# Fitting a nanobody to a helical face of a Micrococcaceae cyclase

The site considered here, on a cyclase from Micrococcaceae, poses a problem of mixed chemistry. Its helices expose nonpolar side chains close to acidic and basic ones, so a binder must cover oily surface without stripping water from charges for which it offers no partner. The structures are computed, and every outcome rests on a prediction rather than a measured affinity.

Target sequence: MAFSLVLHRVADYDAWRTVYDSVAEAEKDAGVTDQSVHRMADDPDNVLVIHHFNTVAAAKAFFDNPDLKDAMQRAGVQGEPRIEFFE

Starting nanobody: EVQLVESGGGLVQPGRSLTLSCAASGFKSYLSSLGWYRQAPGKQRELVAAIFGGLTKYIDSVRGRFTISRDNAKNSIYLQMNSLRPEDTALYYCARELLSPDTGEPYYYWGQGTQVTVSS

Structure prediction before any mutation:
């Protein structure tokens, strides 16, 4: 069992959330088994996304997809996201 | 080795329907921005419909008549074209749109196109 932590700032949370929700079913096809979204309490445009996977290898493969990086840019993610993997 | 292959074009009478297909290879398309574009003789290529995740966009002249859809299992998108009119006559292209990381400007991978002709 594995999960990823993604922390990034978004330009507009509602716009970001619309894109995020629109790809949720496709992310299941890519190996995401569960997910949660959290807004930083003192800075609510700084967003934590947790994705669950069966393995760390599946998690790393999901984040190596160049179309994911393009999708983040389209969704309004600012700067370089912090991405970490856990067992 | 990114490839987009269109099919389903043909000659049809006004008021009839066609379904265009675009098979993608060399990438997994479920997070891609994909679309259908068309170019009529003597005109510039124009967007017809686009899909990104579950979000769709259409030009006004086709809204309500055309439907774009995605089948992630087949790595394909489709354009269902209903109530076809002579002005829909064009070469239809499938395209993958990416944004430059540095500039944000779009760039595209194009298919070869499939001809749709609407004529009596």

Residues are numbered sequentially along each chain, not by an antibody scheme. Each trial makes its swaps in the current lead, initially the starting nanobody, whose binding loops are called CDR1, CDR2 and CDR3.

## Trial 1: F52K+L98W

When evaluated, F52K+L98W greatly hurts predicted binding. In the current lead, F52 of CDR2 rests against the target's V19, A71 and R74, and L98 of CDR3 against its D70. The variant cannot be placed reliably, so its contacts are unknown. Lysine plausibly suits neither the nonpolar patch nor the arginine beside it, though the bulky tryptophan may also contribute.

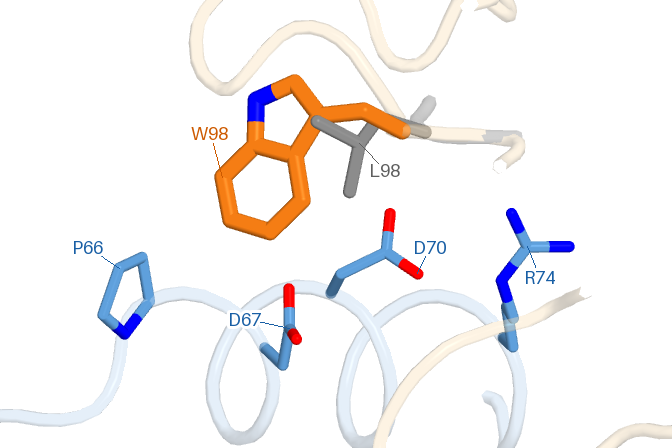
L98W is overlaid on the earlier pose, with the old side chain gray, the new one orange and target residues P66, D67, D70 and R74 blue. The close-ups each come from a single predicted structure, whose polar contacts are dashed; a bond that most other predictions lack is treated as absent in the text.

## Trial 2: S100G+G104F

Once S100G+G104F is introduced, the nanobody is predicted to become a weaker binder. In CDR3, G100 retains serine's backbone hydrogen bond to target Q73, and F104 packs against that glutamine, which G104 only grazed. Binder K28 also gains a backbone hydrogen bond to target D67. These contacts do not explain the decline.

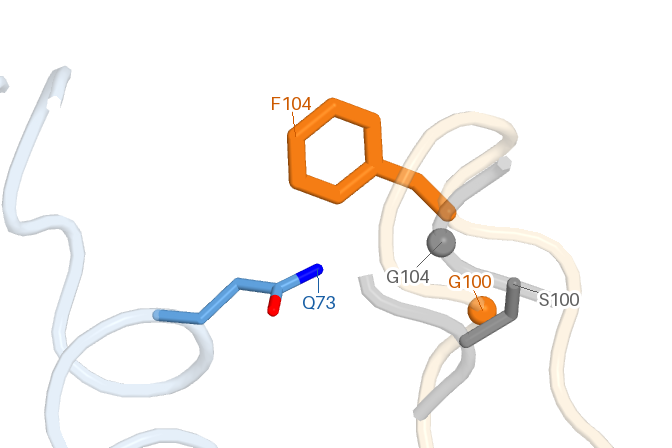
S100G+G104F is shown beside target Q73.

## Trial 3: E97S+L98Q

E97S+L98Q is expected to leave the nanobody binding far less tightly. The binder's E97, in CDR3, holds target R74 through a salt bridge and a backbone hydrogen bond, while its L98 lies against target D70. No dependable pose emerges for the variant. Serine cannot replace the glutamate's charge, a likely cost, but the swaps are not tested separately.

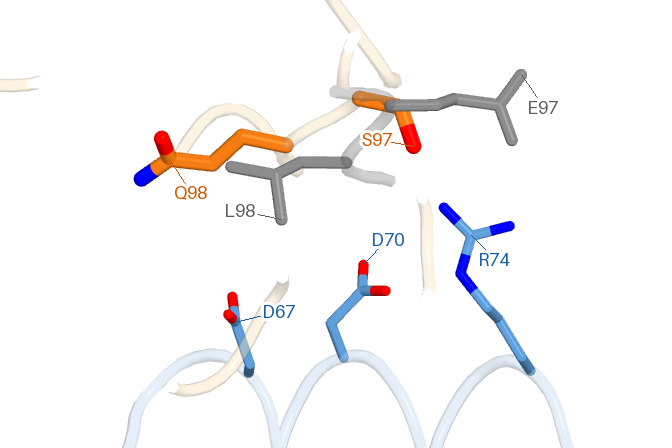
E97S+L98Q is overlaid on the earlier pose near target D67, D70 and R74.

## Trial 4: L99E

The L99E variant is a worse predicted binder than the current lead. In CDR3, L99 packs against the target's Q73 and R74 and makes a backbone hydrogen bond to its D70. Glutamate gives up these contacts and sets a negative charge near D70, suggesting that repulsion compounds the lost packing. Among changes farther away, binder Y30 loses target A30 and N65 and gains V23.

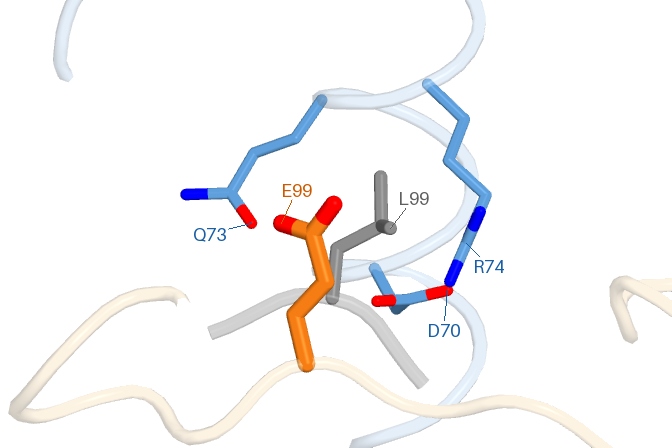
L99E is shown with target D70, Q73 and R74.

## Trial 5: L31D+S100I

In models of the complex, L31D+S100I binds far less favorably than the current lead. L31 of CDR1 normally sits among the target's V23, D67 and L68, and binder S100 makes a backbone hydrogen bond to target Q73. The variant's placement is uncertain. Aspartate would bring charge into a largely nonpolar setting beside another acid, although a cost from isoleucine cannot be excluded.

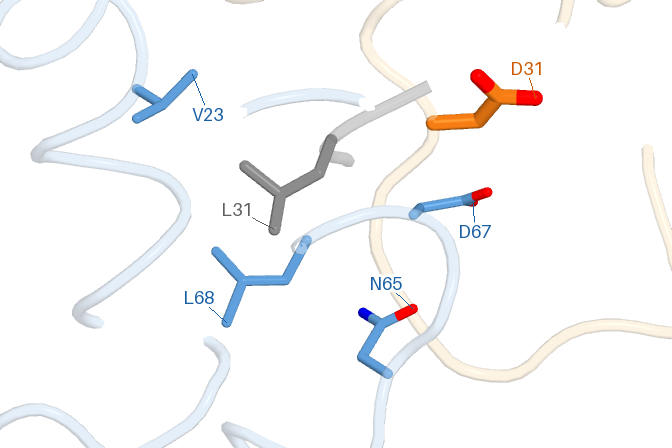
L31D is overlaid on the earlier pose among target V23, N65, D67 and L68.

## Trial 6: S32N+R96Y

Relative to the current lead, S32N+R96Y is predicted to be highly detrimental to binding. Both original residues engage target D67, S32 of CDR1 by a hydrogen bond and R96 of CDR3 by a salt bridge. The variant has no trustworthy pose. Tyrosine removes the complementary charge and asparagine alters the hydrogen bond's reach, so either could be responsible.

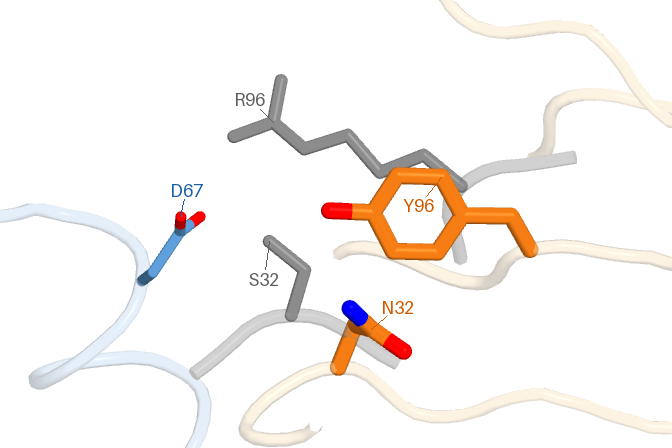
S32N+R96Y is shown with target D67.

## Trial 7: L31W+G53K

On evaluation, L31W+G53K severely hurts computed binding. Binder L31 fits against target V23, D67 and L68, while G53 of CDR2 just brushes target S22 and V23. Both replacements are much larger, so crowding is a reasonable inference, but there is no reliable model of the complex to confirm it.

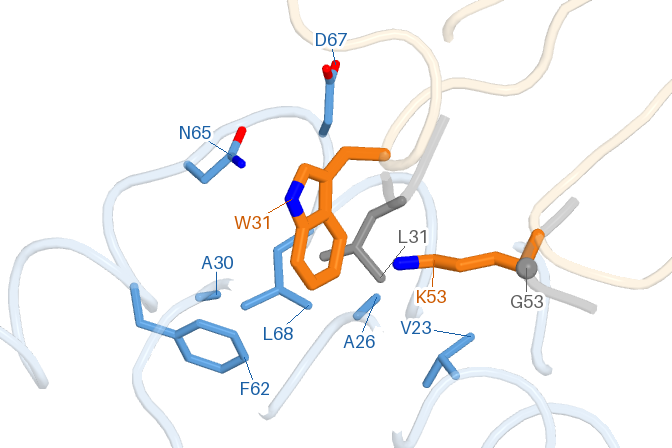
L31W+G53K is shown with target V23, A26, A30, F62, N65, D67 and L68.

## Trial 8: S33Y+S100D

With S33Y+S100D introduced, the nanobody becomes a tighter predicted binder, and this variant is now the current lead. Y33 in CDR1 lies against target R74, as serine did. D100 in CDR3 loses the backbone hydrogen bond to target Q73 and finds no stable partner, and binder Y30 loses its hydrogen bond to target N65. The ring may cover the arginine more fully, but the contacts neither explain the gain clearly nor assign it to one swap.

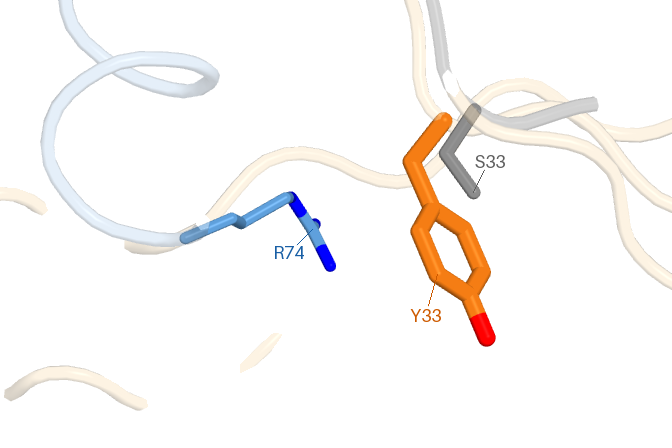
S33Y is shown beside target R74.

## Trial 9: L98R+L99F

L98R+L99F is predicted to leave the nanobody binding less tightly. In CDR3, R98 trades leucine's packing against target D67 and D70 for a salt bridge with D67. F99 keeps the backbone hydrogen bond to target D70 and the contact with R74, but loses Q73. The pose shifts: binder F52 reaches target A75, while the binder's Y30, L31 and S32 lose target A30, V23 and D67, respectively. This disturbance of CDR1 may outweigh the new charge pair.

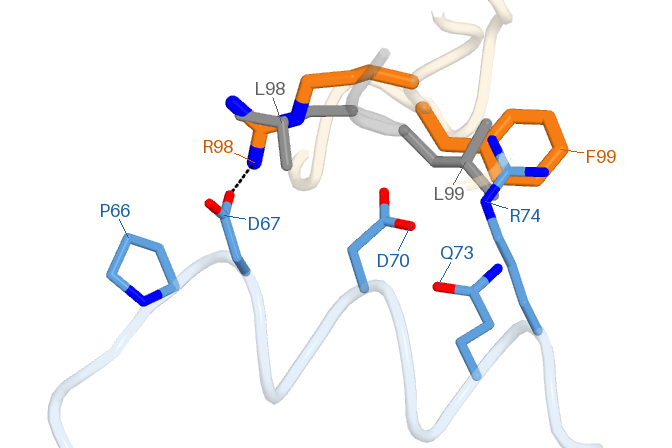
L98R+L99F is shown with target P66, D67, D70, Q73 and R74.

## Trial 10: F27L+L31F

The F27L+L31F variant is computed to be a far worse binder than the current lead. In CDR1, position 27 only skims target D67 with either side chain. F31 keeps leucine's contacts with target V23, D67 and L68, loses A71, and adds A26, E27 and F62. The wider contact does not account for the loss, though the rigid ring may fit less comfortably than leucine.

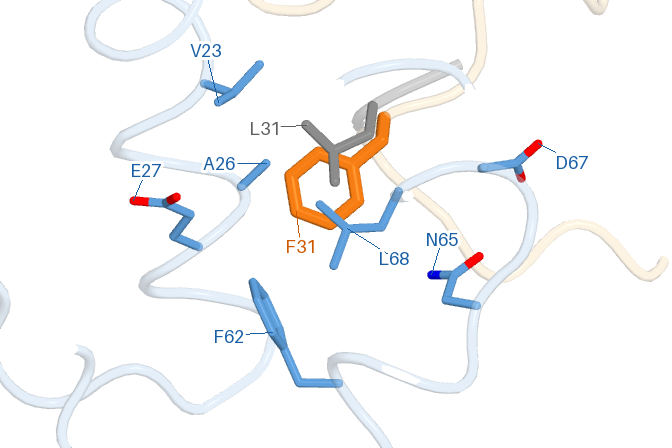
L31F is shown among target V23, A26, E27, F62, N65, D67 and L68.

## Trial 11: L31N+L98W

As modelled, L31N+L98W binds much less favorably than the current lead. Before the swaps, binder L31 touches target V23, D67, L68 and A71, and binder L98 touches target D67 and D70. Afterwards the pose is unresolved. Polar asparagine probably replaces leucine poorly, but L98W also appears in the first trial's large loss, so the cause remains ambiguous.

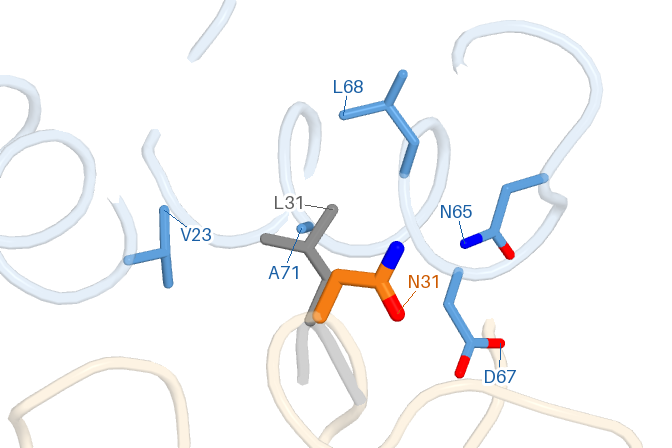
L31N is overlaid on the earlier pose among target V23, N65, D67, L68 and A71.

## Trial 12: F27L+F52I

Compared with the current lead, F27L+F52I is expected to be strongly detrimental to binding. Binder F27 hardly meets target D67, whereas binder F52 packs against target V19, A71 and R74. The variant cannot be positioned with confidence. The ring at 52, being more closely engaged, seems the costlier one to lose, although this pair alone cannot establish that.

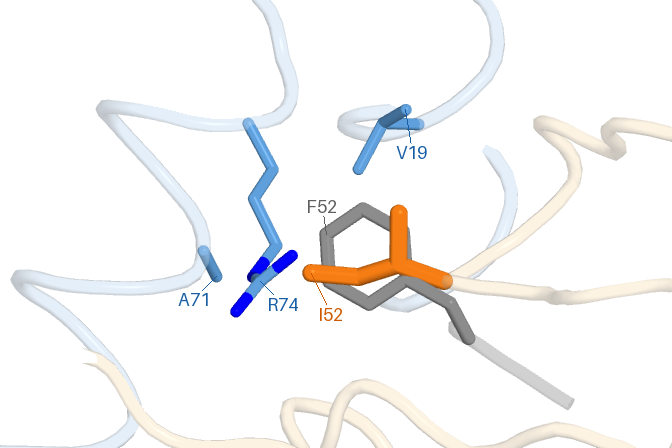
F52I is shown with target V19, A71 and R74.

## Trial 13: G54T+L98R

When assessed, G54T+L98R helps predicted binding, and both swaps pass into the current lead. In CDR2, T54 makes a backbone-to-backbone hydrogen bond with target S22, already a backbone partner of the glycine. In CDR3, where leucine offered only packing, R98 forms salt bridges with target D67 and D70 and lies along P66 and D70. Binder F52 exchanges target R74 for V23, and binder L99 adds packing against target D70.

Charge complementarity is an attractive explanation, but neither swap is isolated. Paired with L99F, the same arginine bridges only to target D67 and the design fares worse, so any benefit appears to depend on its surroundings.

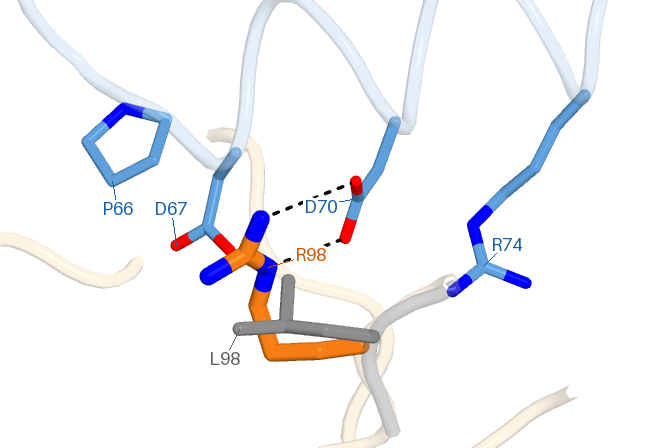
L98R is shown with target P66, D67, D70 and R74.

## Trial 14: Y33Q

Once Y33Q is made, the nanobody is predicted to bind more tightly, and the swap is carried forward. Glutamine, like tyrosine, rests against target R74. Elsewhere in CDR1, Y30 gains contact with target E27, and L31 with target F62. A slimmer, flexible side chain may let the loop settle more closely, and a ring at 33 is evidently dispensable.

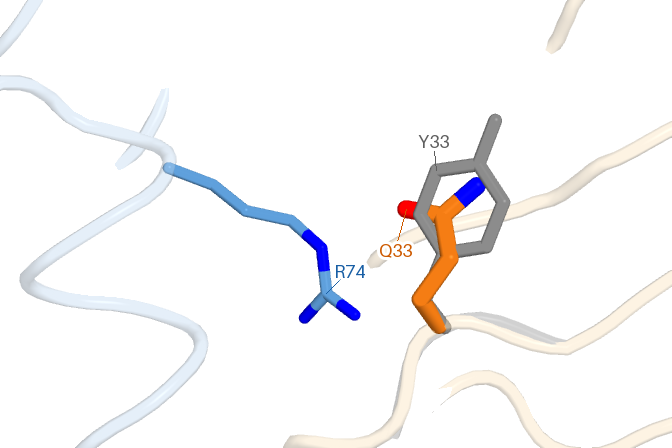
Y33Q is shown beside target R74.

## Trial 15: F52I

F52I alone is expected to leave the nanobody binding far less tightly. In the current lead, this CDR2 phenylalanine presses against target V19, V23 and A71. Isoleucine makes only glancing contact with target S22, V23, A71 and R74, and binder L31 loses target F62. Hydrophobicity alone thus seems insufficient, and the patch probably needs the ring's reach and flat surface.

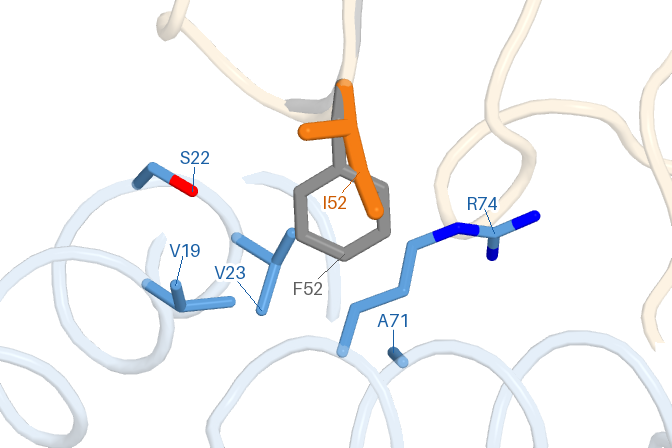
F52I is shown with target V19, S22, V23, A71 and R74.

## Trial 16: R96S+R98N

The R96S+R98N variant is a far worse predicted binder than the current lead. In CDR3, R96 pairs with target D67, and R98 with target D67 and D70. S96 has no lasting contact, and N98 scarcely reaches target D67, D70 and R74. The binder's Y30 and L31 also lose target E27 and F62, respectively. Leaving the acids without positive partners is the likely cause, though each arginine's share is unknown.

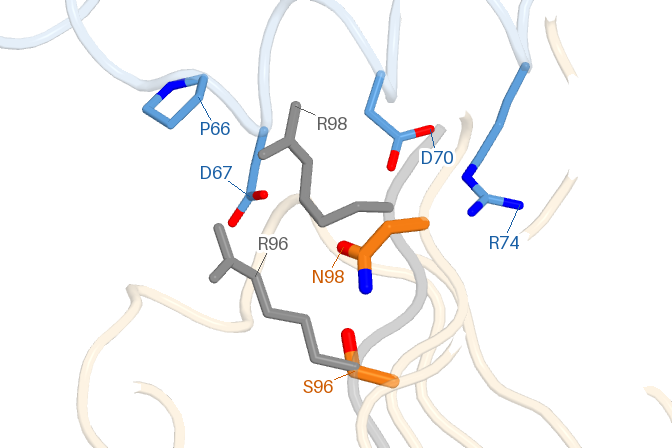
R96S+R98N is shown with target P66, D67, D70 and R74.

## The final design: S33Q+G54T+L98R+S100D

The best design is the one from trial 14. It is predicted to bind far better than the starting nanobody, and its interface is modelled with confidence.

Final sequence: EVQLVESGGGLVQPGRSLTLSCAASGFKSYLSQLGWYRQAPGKQRELVAAIFGTLTKYIDSVRGRFTISRDNAKNSIYLQMNSLRPEDTALYYCARERLDPDTGEPYYYWGQGTQVTVSS

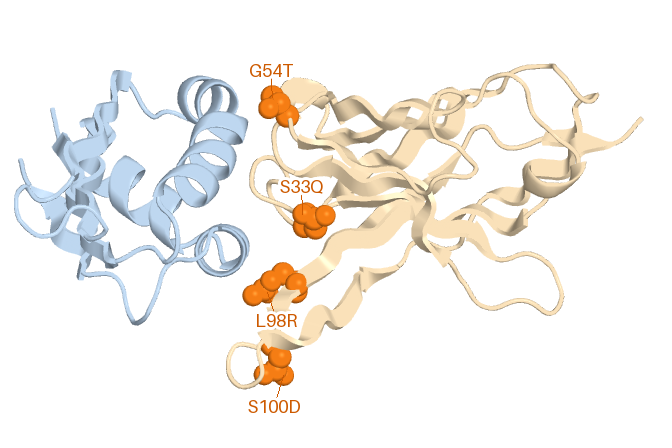
The final complex shows the target in pale blue and the binder in pale orange, with side chains that differ from the start as orange spheres.

On the target's nonpolar surface, the predictions favor closely fitted hydrophobic side chains. The binder's L31 meets target V23, F62 and L68, and its aromatic F52 covers target V19, V23 and A71. Binder Y30 and L55 extend this packing, although neither is varied, and binder T54 bonds through its backbone to target S22.

On the charged surface, they favor complementary partners. The binder's arginines at 96 and 98 answer the target's acidic D67 and D70, and its S32 adds a hydrogen bond to D67. Target R74 is met by an acid at binder position 97, a leucine at 99 and a glutamine at 33, which is preferred to tyrosine. Binder D100 is retained without any demonstrated role.

The clearest things to avoid, each tested alone, are isoleucine in place of the binder's F52 and glutamate at its position 99, beside target D70. Paired swaps also argue, less directly, against making binder position 31 charged, polar or aromatic, and against removing the charges at 96, 97 and 98.